Mutating a minibinder against a Dactylosporangium protein

The target is the mycothiol-dependent maleylpyruvate isomerase metal-binding domain-containing protein from Dactylosporangium.

Target sequence: MERVPLDENAAARQRLNALIDSLSDDDLGRPVTPSWSVGAVLAQVAFWDRWAQTLVQRWRSGQLPPPTVPPWYDDAINHTLLPAWQSIPGRSAAQLARAAAEAADHEIEKAETPVVAGILASHQSNLLDRATPRNDALDRIEHALR

Starting binder: SYEAHVRRLAEELGYTEAEIERALREIARFIAARGGSPAWQARLANISKDDARVYLDTVLGKN

Backbone model:
Amino acid sequence: MERVPLDENAAARQRLNALIDSLSDDDLGRPVTPSWSVGAVLAQVAFWDRWAQTLVQRWRSGQLPPPTVPPWYDDAINHTLLPAWQSIPGRSAAQLARAAAEAADHEIEKAETPVVAGILASHQSNLLDRATPRNDALDRIEHALR
Amino acid sequence: SYEAHVRRLAEELGYTEAEIERALREIARFIAARGGSPAWQARLANISKDDARVYLDTVLGKN
């Protein structure tokens, strides 16, 4: 990643919002996999956007940045939190995803060049690229609802 | 100091003196706006050469 993908983030957020607006309450309860409802996938999107918001805020504040974690940590977190995400009413999960994506995009847009440089030099570009995880989740939902 | 470390790496990486002065000025302004930020200074004082190239290219708008 050579620059912050601001336009790509905004497009993915618009796509997320459009999908949410198109889903019925019944759609939100439908399975994406045997373990993951549509609502649970949206709760996962919300969580990682809030994670990104929180860590970008920390980078911007000048506080000690969080340590790098092994790549499998994300999978462990997802599996640990799935029961909680699955328990959230689907419409509530959708609202959380909308709010979290707006908050994350807003925080990333405010990141000054030295902050972006620090994040990229620390190999944490996933904090700045929200488009990829949002689009992957939306692809999974759309495929499951076909 | 982070300034001396970053300057040394930037010289090794081939940045011009004008680029180095501009980057250090922008970094110093950012750190000063945050009360000197010991965490930022420590991060930059220990930055690797490979990571410094990513950092400096981004600050200088070269990527």
């Amino acid at each position: 990643m050579e620059r912050v993908p601001l336009d790509e983030n905004a497009a993915a957020r618009q796509r997320l919002n459009a999908l949410i607006d198109s889903l019925s309450d019944d759609d939100l309860g439908r399975p994406v996999t045997p373990s993951w409802s549509v609502g649970a996938v949206l709760a996962q999107v919300a969580f990682w956007d809030r994670w990104a918001q929180t860590l970008v805020q920390r980078w911007r504040s000048g506080q000690l940045p969080p340590p790098t974690v092994p790549p499998w940590y994300d999978d462990a977190i997802n599996h640990t939190l799935l029961p909680a995400w699955q328990s959230i009413p689907g419409r509530s999960a959708a609202q959380l995803a909308r709010a979290a994506a707006e908050a994350a995009d807003h925080e990333i847009e405010k990141a000054e060049t030295p902050v972006v440089a620090g994040i990229l030099a620390s190999h944490q570009s996933n904090l700045l690229d929200r488009a990829t995880p949002r689009n992957d989740a939306l692809d999974r939902i759309e495929h499951a609802l076909r | 100091s982070y300034e001396a470390h970053v300057r040394r790496l930037a010289e090794e990486l081939g940045y011009t003196e004008a680029e180095i002065e501009r980057a250090l000025r922008e970094i110093a302004r950012f750190i000063a706006a945050r009360g000197g930020s010991p965490a930022w200074q420590a991060r930059l004082a220990n930055i690797s050469k490979d990571d410094a190239r990513v950092y400096l290219d981004t600050v200088l708008g070269k990527n």

All structures and changes in binding are computed, not measured.

Round 1. The binder is modeled with Phe30→Arg, Trp40→Asn and Asp51→Asn, which appear to impair binding severely. Originally, Phe30 rests on target Pro114 and Val115, Trp40 packs against target Trp59 and hydrogen-bonds to its backbone, and Asp51 hydrogen-bonds to target His123. The variant cannot be placed reliably. Losing two aromatic rings is a plausible cause, though no mutation is isolated. The starting binder remains the template, the best design so far.

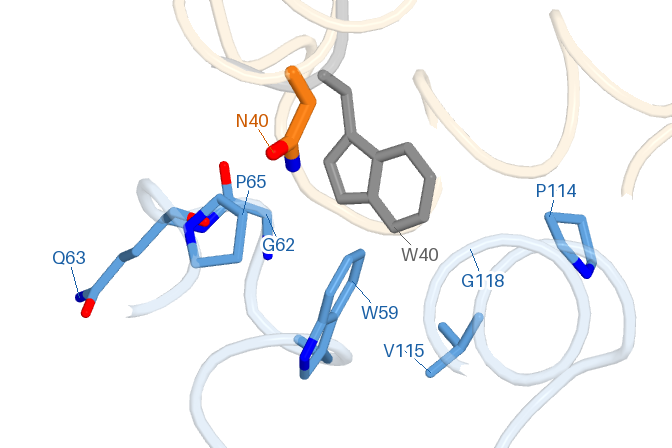
Trp40→Asn overlaid on the earlier pose near target Trp59 and Val115, with the old side chain gray, the new orange and target residues blue. Each close-up shows one of several predicted models, with close polar atoms joined by dashes; the description keeps to bonds found in a majority of the models.

Round 2. For the Asp51→Gln, Val54→Phe variant, we'd expect far weaker binding than the template's. Val54 sits against target Leu120 and Ala121, and Asp51 meets target Ala121 and His123. No dependable complex emerges, so crowding by the larger ring is only a conjecture.

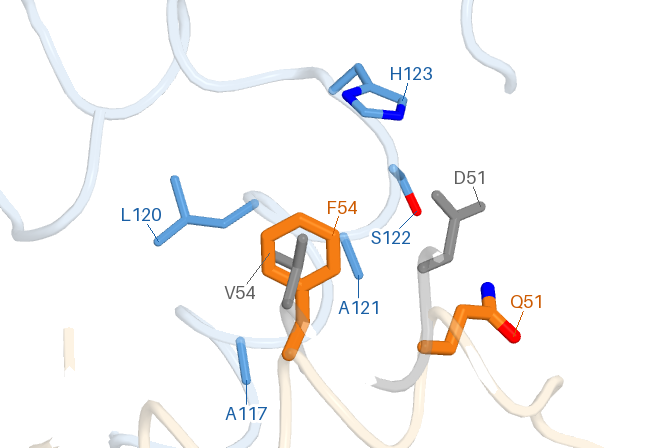
Val54→Phe and Asp51→Gln, with target Leu120, Ala121 and His123.

Round 3. The Arg43→Phe variant is predicted to associate more readily than the template. In the binder's third helix, arginine touches target Pro65 and hydrogen-bonds to Ser122, whereas phenylalanine settles against target Trp59 and Gly118. Covering this nonpolar surface apparently outweighs the lost bond. The variant becomes the template.

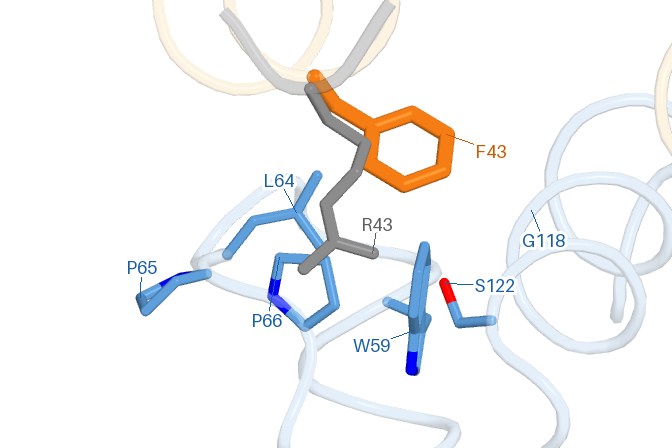
Arg43→Phe, with target Trp59, Pro65, Gly118 and Ser122.

Round 4. With Arg34→Pro and Val59→Met, the modeled binder may well bind much as before. Proline gives up arginine's salt bridge to target Glu112 and its hydrogen bond to the target's Arg60 backbone, and binder Trp40 and Tyr55 also lose their bonds to target backbone. Methionine reaches target Thr113, Pro114 and Ala117, which valine only grazes, perhaps offsetting these losses. Neither mutation is kept.

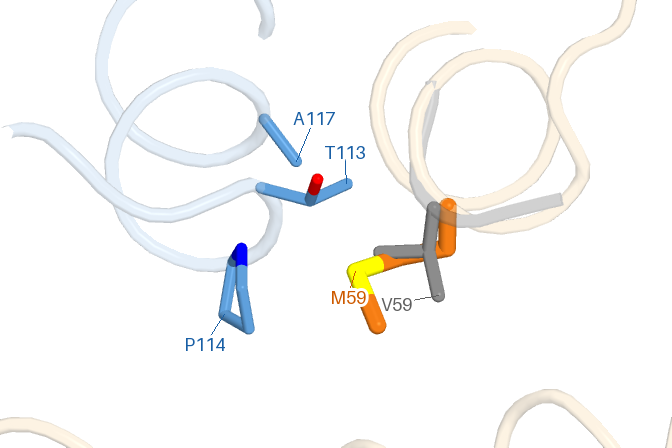
Val59→Met, with target Thr113, Pro114 and Ala117.

Round 5. The mutation modeled here is Val54→Glu, and it appears to impair binding. Glutamate retains valine's packing against target Leu120 and Ala121 and adds a salt bridge to target Arg3, which binder Thr58 now engages too. Binder Asn63 loses touch with target Glu2, but the contacts do not clearly explain the decline. The template stands.

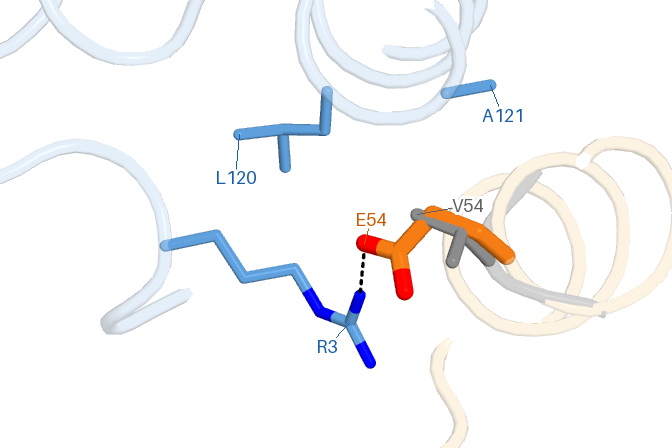
Val54→Glu, with target Arg3, Leu120 and Ala121.

Round 6. For Thr58→Val, we'd expect binding on par with the template's. These similarly shaped side chains both lie against target Val116 and Ala117, suggesting that the hydroxyl adds little in this setting. Threonine stays.

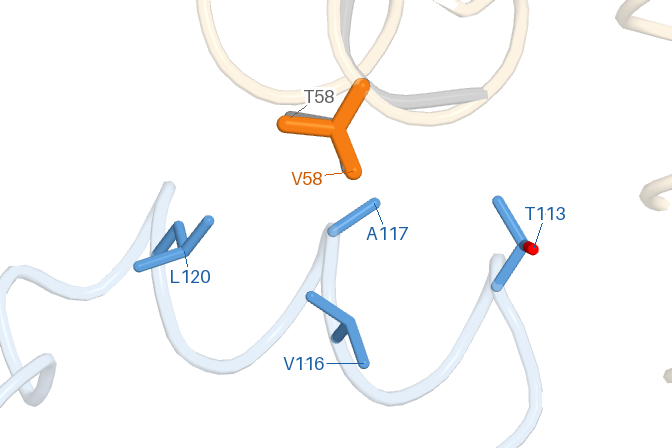
Thr58→Val, with target Val116 and Ala117.

Round 7. The Tyr55→Arg variant is computed to associate far less readily than the template. From the binder's fourth helix, tyrosine covers target Ala117, Gly118 and Ala121 and hydrogen-bonds to the backbone of target Pro114. Arginine yields no trustworthy bound arrangement and is discarded. Those small target residues probably offer a shallow surface better suited to a ring than to a flexible, charged chain.

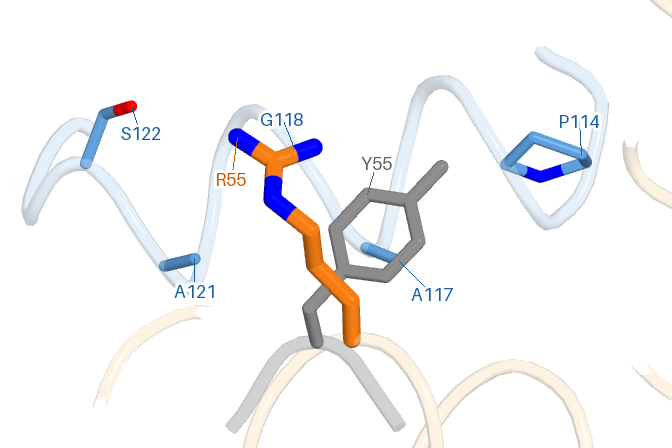
Tyr55→Arg, with target Pro114, Ala117, Gly118 and Ala121.

Round 8. With Glu26→Ile, Val54→Glu and Tyr55→Phe, the binder is predicted to bind more avidly. Phe55 keeps the ring's packing without tyrosine's hydrogen bond, Glu54 pairs with target Arg3, and Ile26, like the glutamate before it, only skims target Pro114. Binder Trp40 trades target Gly118 for Pro114. Since Val54→Glu alone is unfavorable, the gain presumably depends on one or both of its companions. All three enter the template.

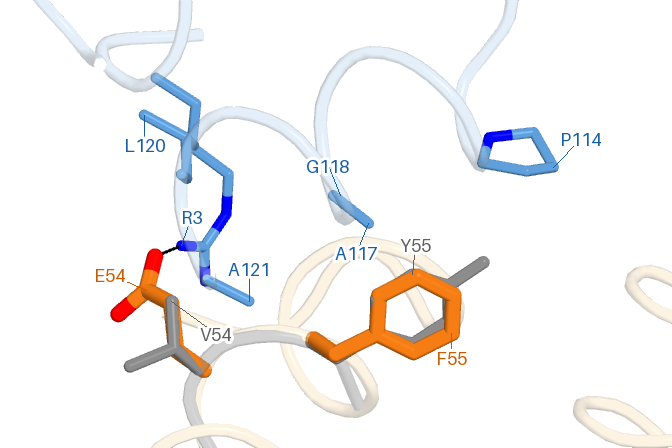
Tyr55→Phe and Val54→Glu, with target Arg3, Ala117, Leu120 and Ala121.

Round 9. What is modeled here is Thr58→Tyr, which appears to leave binding essentially unaffected. The ring keeps contact with target Val116 and Ala117, leaves Arg3, and reaches Thr113 and Leu120. The position seems to accept bulk without rewarding it, and the template is unchanged.

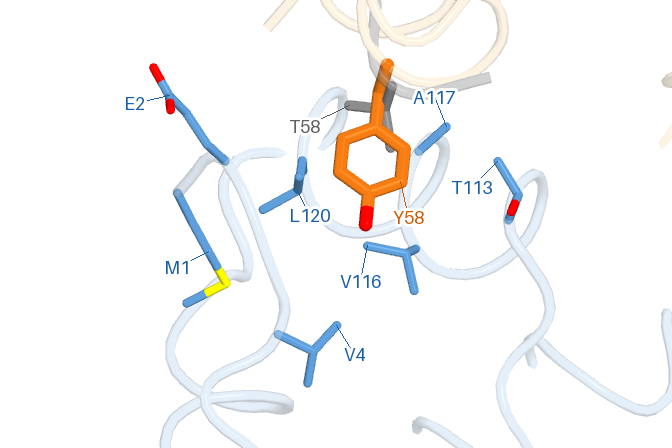
Thr58→Tyr, with target Thr113, Val116, Ala117 and Leu120.

Round 10. For the Arg34→Asn, Phe43→Tyr, Glu54→Arg variant, we'd expect much weaker binding than the template's. The salt bridges to target Glu112 and Arg3 both disappear, and Tyr43 lacks phenylalanine's contact with target Gly118. Arg54 hydrogen-bonds to target Ala121 and His123, while binder Asp51 and Ser37 lose their hydrogen bonds to the target. Lost charge pairing may contribute, but the effects cannot be separated, and all three mutations are dropped.

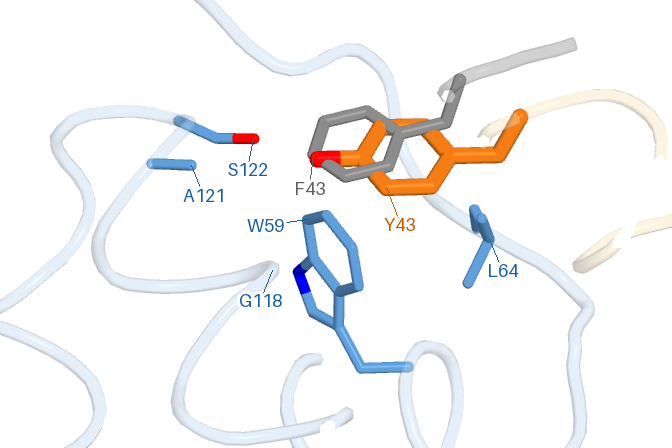
Phe43→Tyr, with target Trp59, Leu64 and Gly118.

Round 11. The Ala39→Asp, Val59→Leu variant is predicted to associate more readily than the template. Alanine simply touches target Leu64, while aspartate also hydrogen-bonds to its backbone and contacts target Gln63. Leucine nestles against target Thr113 and Pro114, which valine hardly reaches. Either gain could be responsible, and both mutations are carried forward.

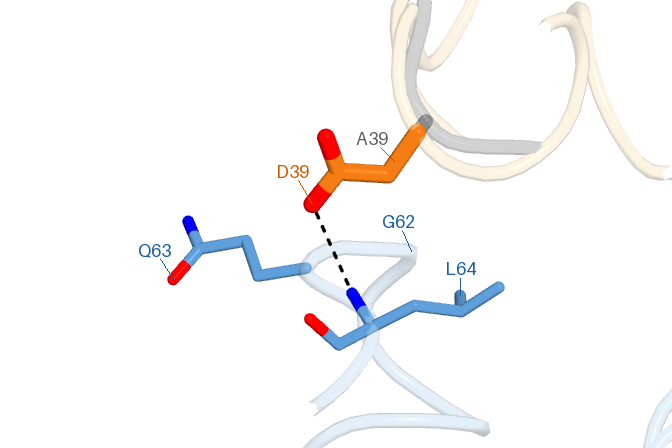
Ala39→Asp, with target Gly62, Gln63 and Leu64.

Round 12. With Phe55→Ser and Leu59→Met, the modeled binder may well bind far less avidly. Serine scarcely meets the patch that phenylalanine covers, and binder Glu54 and Thr58 lose their bonds to target Arg3. Methionine preserves leucine's contacts and adds target Ala117, so the missing ring is the likelier cause, although it is not tested alone. The template stands.

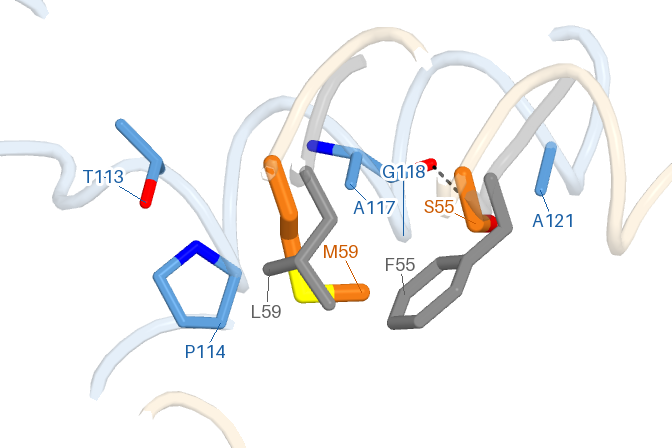
Phe55→Ser and Leu59→Met, with target Pro114, Ala117, Gly118 and Ala121.

Round 13. Modeled together, Asp51→Glu and Thr58→Ile appear to leave binding about the same. Glu51 stays on target Ala121 but forfeits the hydrogen bond to His123. Ile58 replaces a hydrogen bond to target Arg3 with packing, and exchanges target Val116 for Leu120. The lost bonds may be minor or compensated. Neither mutation is adopted.

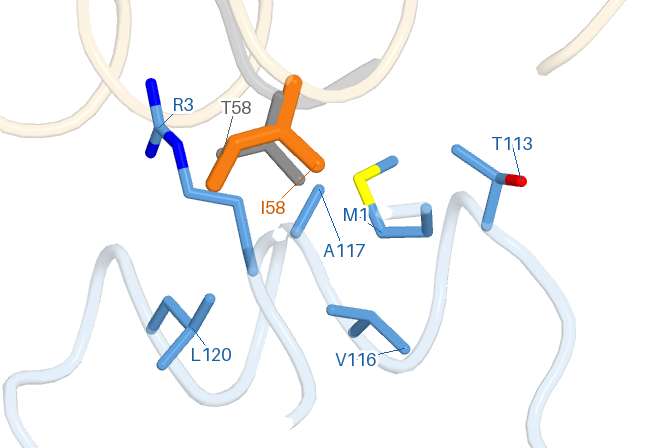
Thr58→Ile, with target Arg3, Val116, Ala117 and Leu120.

Round 14. For Asp51→Ser with Phe55→Ser, we'd expect far weaker binding than the template's. The mutations remove the carboxylate that bonds to target His123 and the ring over target Ala117, Gly118 and Ala121. No credible binding mode is found, and the pair is set aside. As in round 12, suspicion falls on the loss of Phe55.

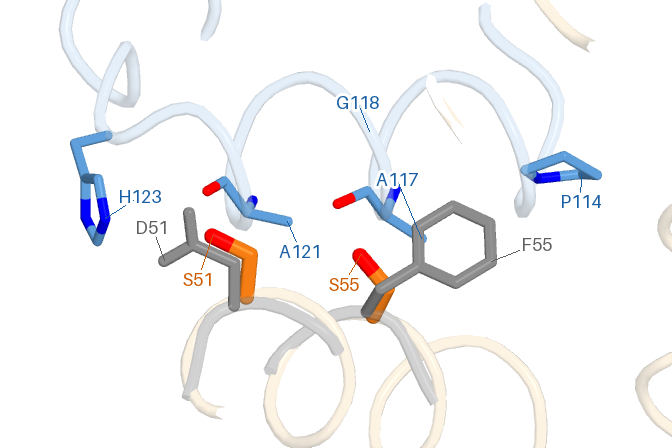
Phe55→Ser and Asp51→Ser overlaid on the earlier pose, with target Ala117, Ala121 and His123.

Round 15. The Phe30→Trp, Glu54→Asp, Phe55→Met variant is computed to associate much less readily than the template. Trp30 adds contacts with target Arg60 and Gly62 and a hydrogen bond to Glu112, but binder Trp40 loses its bond to target Trp59, possibly through crowding. The shorter Asp54 no longer pairs with target Arg3, and Met55 retains only target Ala117 from the ring's footprint. Any of these changes could contribute, and none is kept.

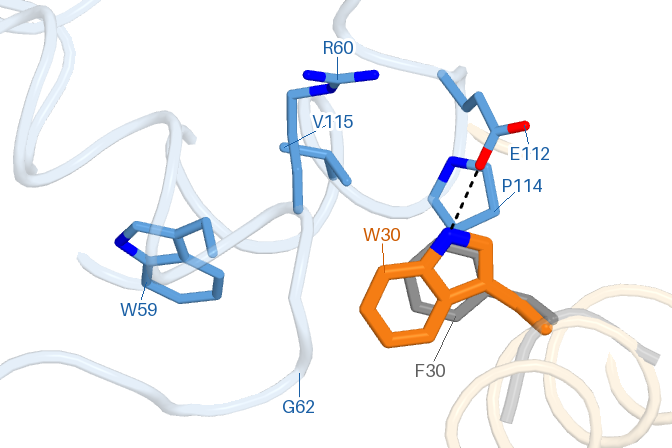
Phe30→Trp, with target Arg60, Glu112, Pro114 and Val115.

Round 16. With Phe43→Thr and Asp51→Gln, the binder is expected to bind far less avidly. Threonine keeps target Leu64 but loses Trp59 and Gly118, and glutamine lacks the bond to target His123. Binder Ser37 and Asp39 also lose their hydrogen bonds to the target loop, hinting that the ring helps seat this region. Both mutations are rejected.

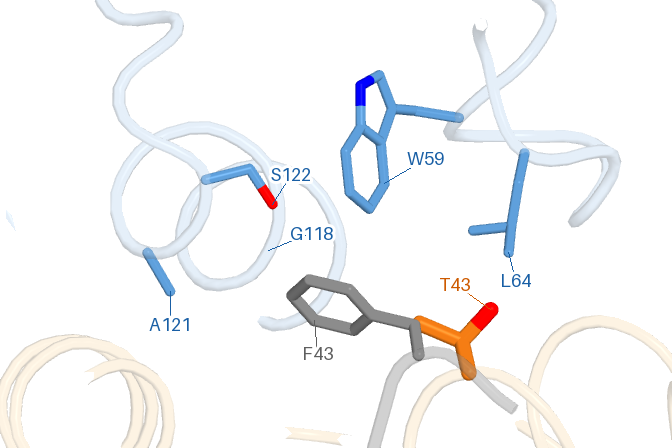
Phe43→Thr, with target Trp59, Leu64 and Gly118.

Round 17. The mutations modeled are Ile26→Val, Asp39→Thr and Asp51→Ser, and they appear to impair binding. Binder position 26 remains peripheral. The hydrogen bond from position 39 moves from the backbone of target Leu64 to that of Gly62, and the one from position 51 moves from target His123 to the Ala121 backbone. The aspartates may make better bonds, though the contacts do not settle this. The template is retained.

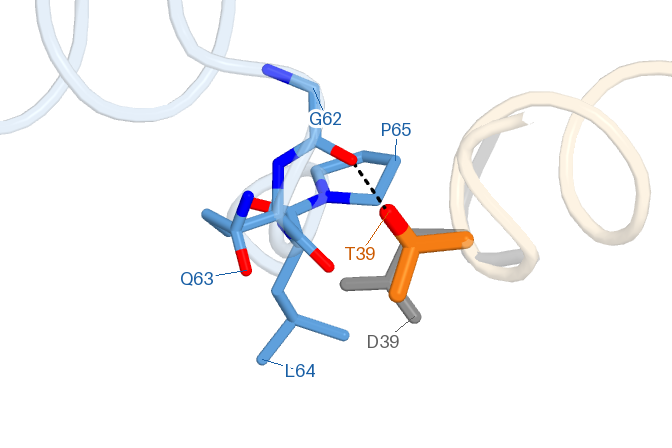
Asp39→Thr, with target Gly62, Gln63 and Leu64.

The best design overall is the round 11 template, predicted to bind far better than the starting binder. It carries Glu26→Ile, Ala39→Asp, Arg43→Phe, Val54→Glu, Tyr55→Phe and Val59→Leu.

Final binder: SYEAHVRRLAEELGYTEAEIERALRIIARFIAARGGSPDWQAFLANISKDDAREFLDTLLGKN

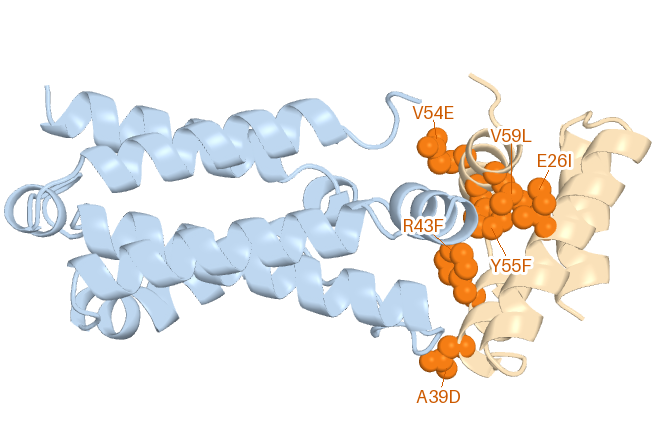
The final complex, with the target pale blue, the binder pale orange and side chains that differ from the start as orange spheres.

The predictions favor aromatic rings laid across the target's Trp59 and its helix from Pro114 to Ala121. The clearest evidence is for phenylalanine at binder position 43 and phenylalanine or tyrosine at 55. Binder Phe30 and Trp40 complete this cluster, although they are only mutated in combinations.

Around the rings, the favored binder sets Asp39 against the target's Leu64 backbone and Leu59 on target Thr113 and Pro114. Its Arg34, Asp51 and Glu54 meet target Glu112, His123 and Arg3, respectively. These polar pairings seem to depend on context: the first two can be lost at little predicted cost alongside other mutations, and the third is favored only in combination. Binder position 58 is permissive, accepting both branched and aromatic side chains.

The predictions argue most strongly against replacing the central rings with small, polar or charged residues, and they show that an added hydrogen bond or salt bridge need not improve a design.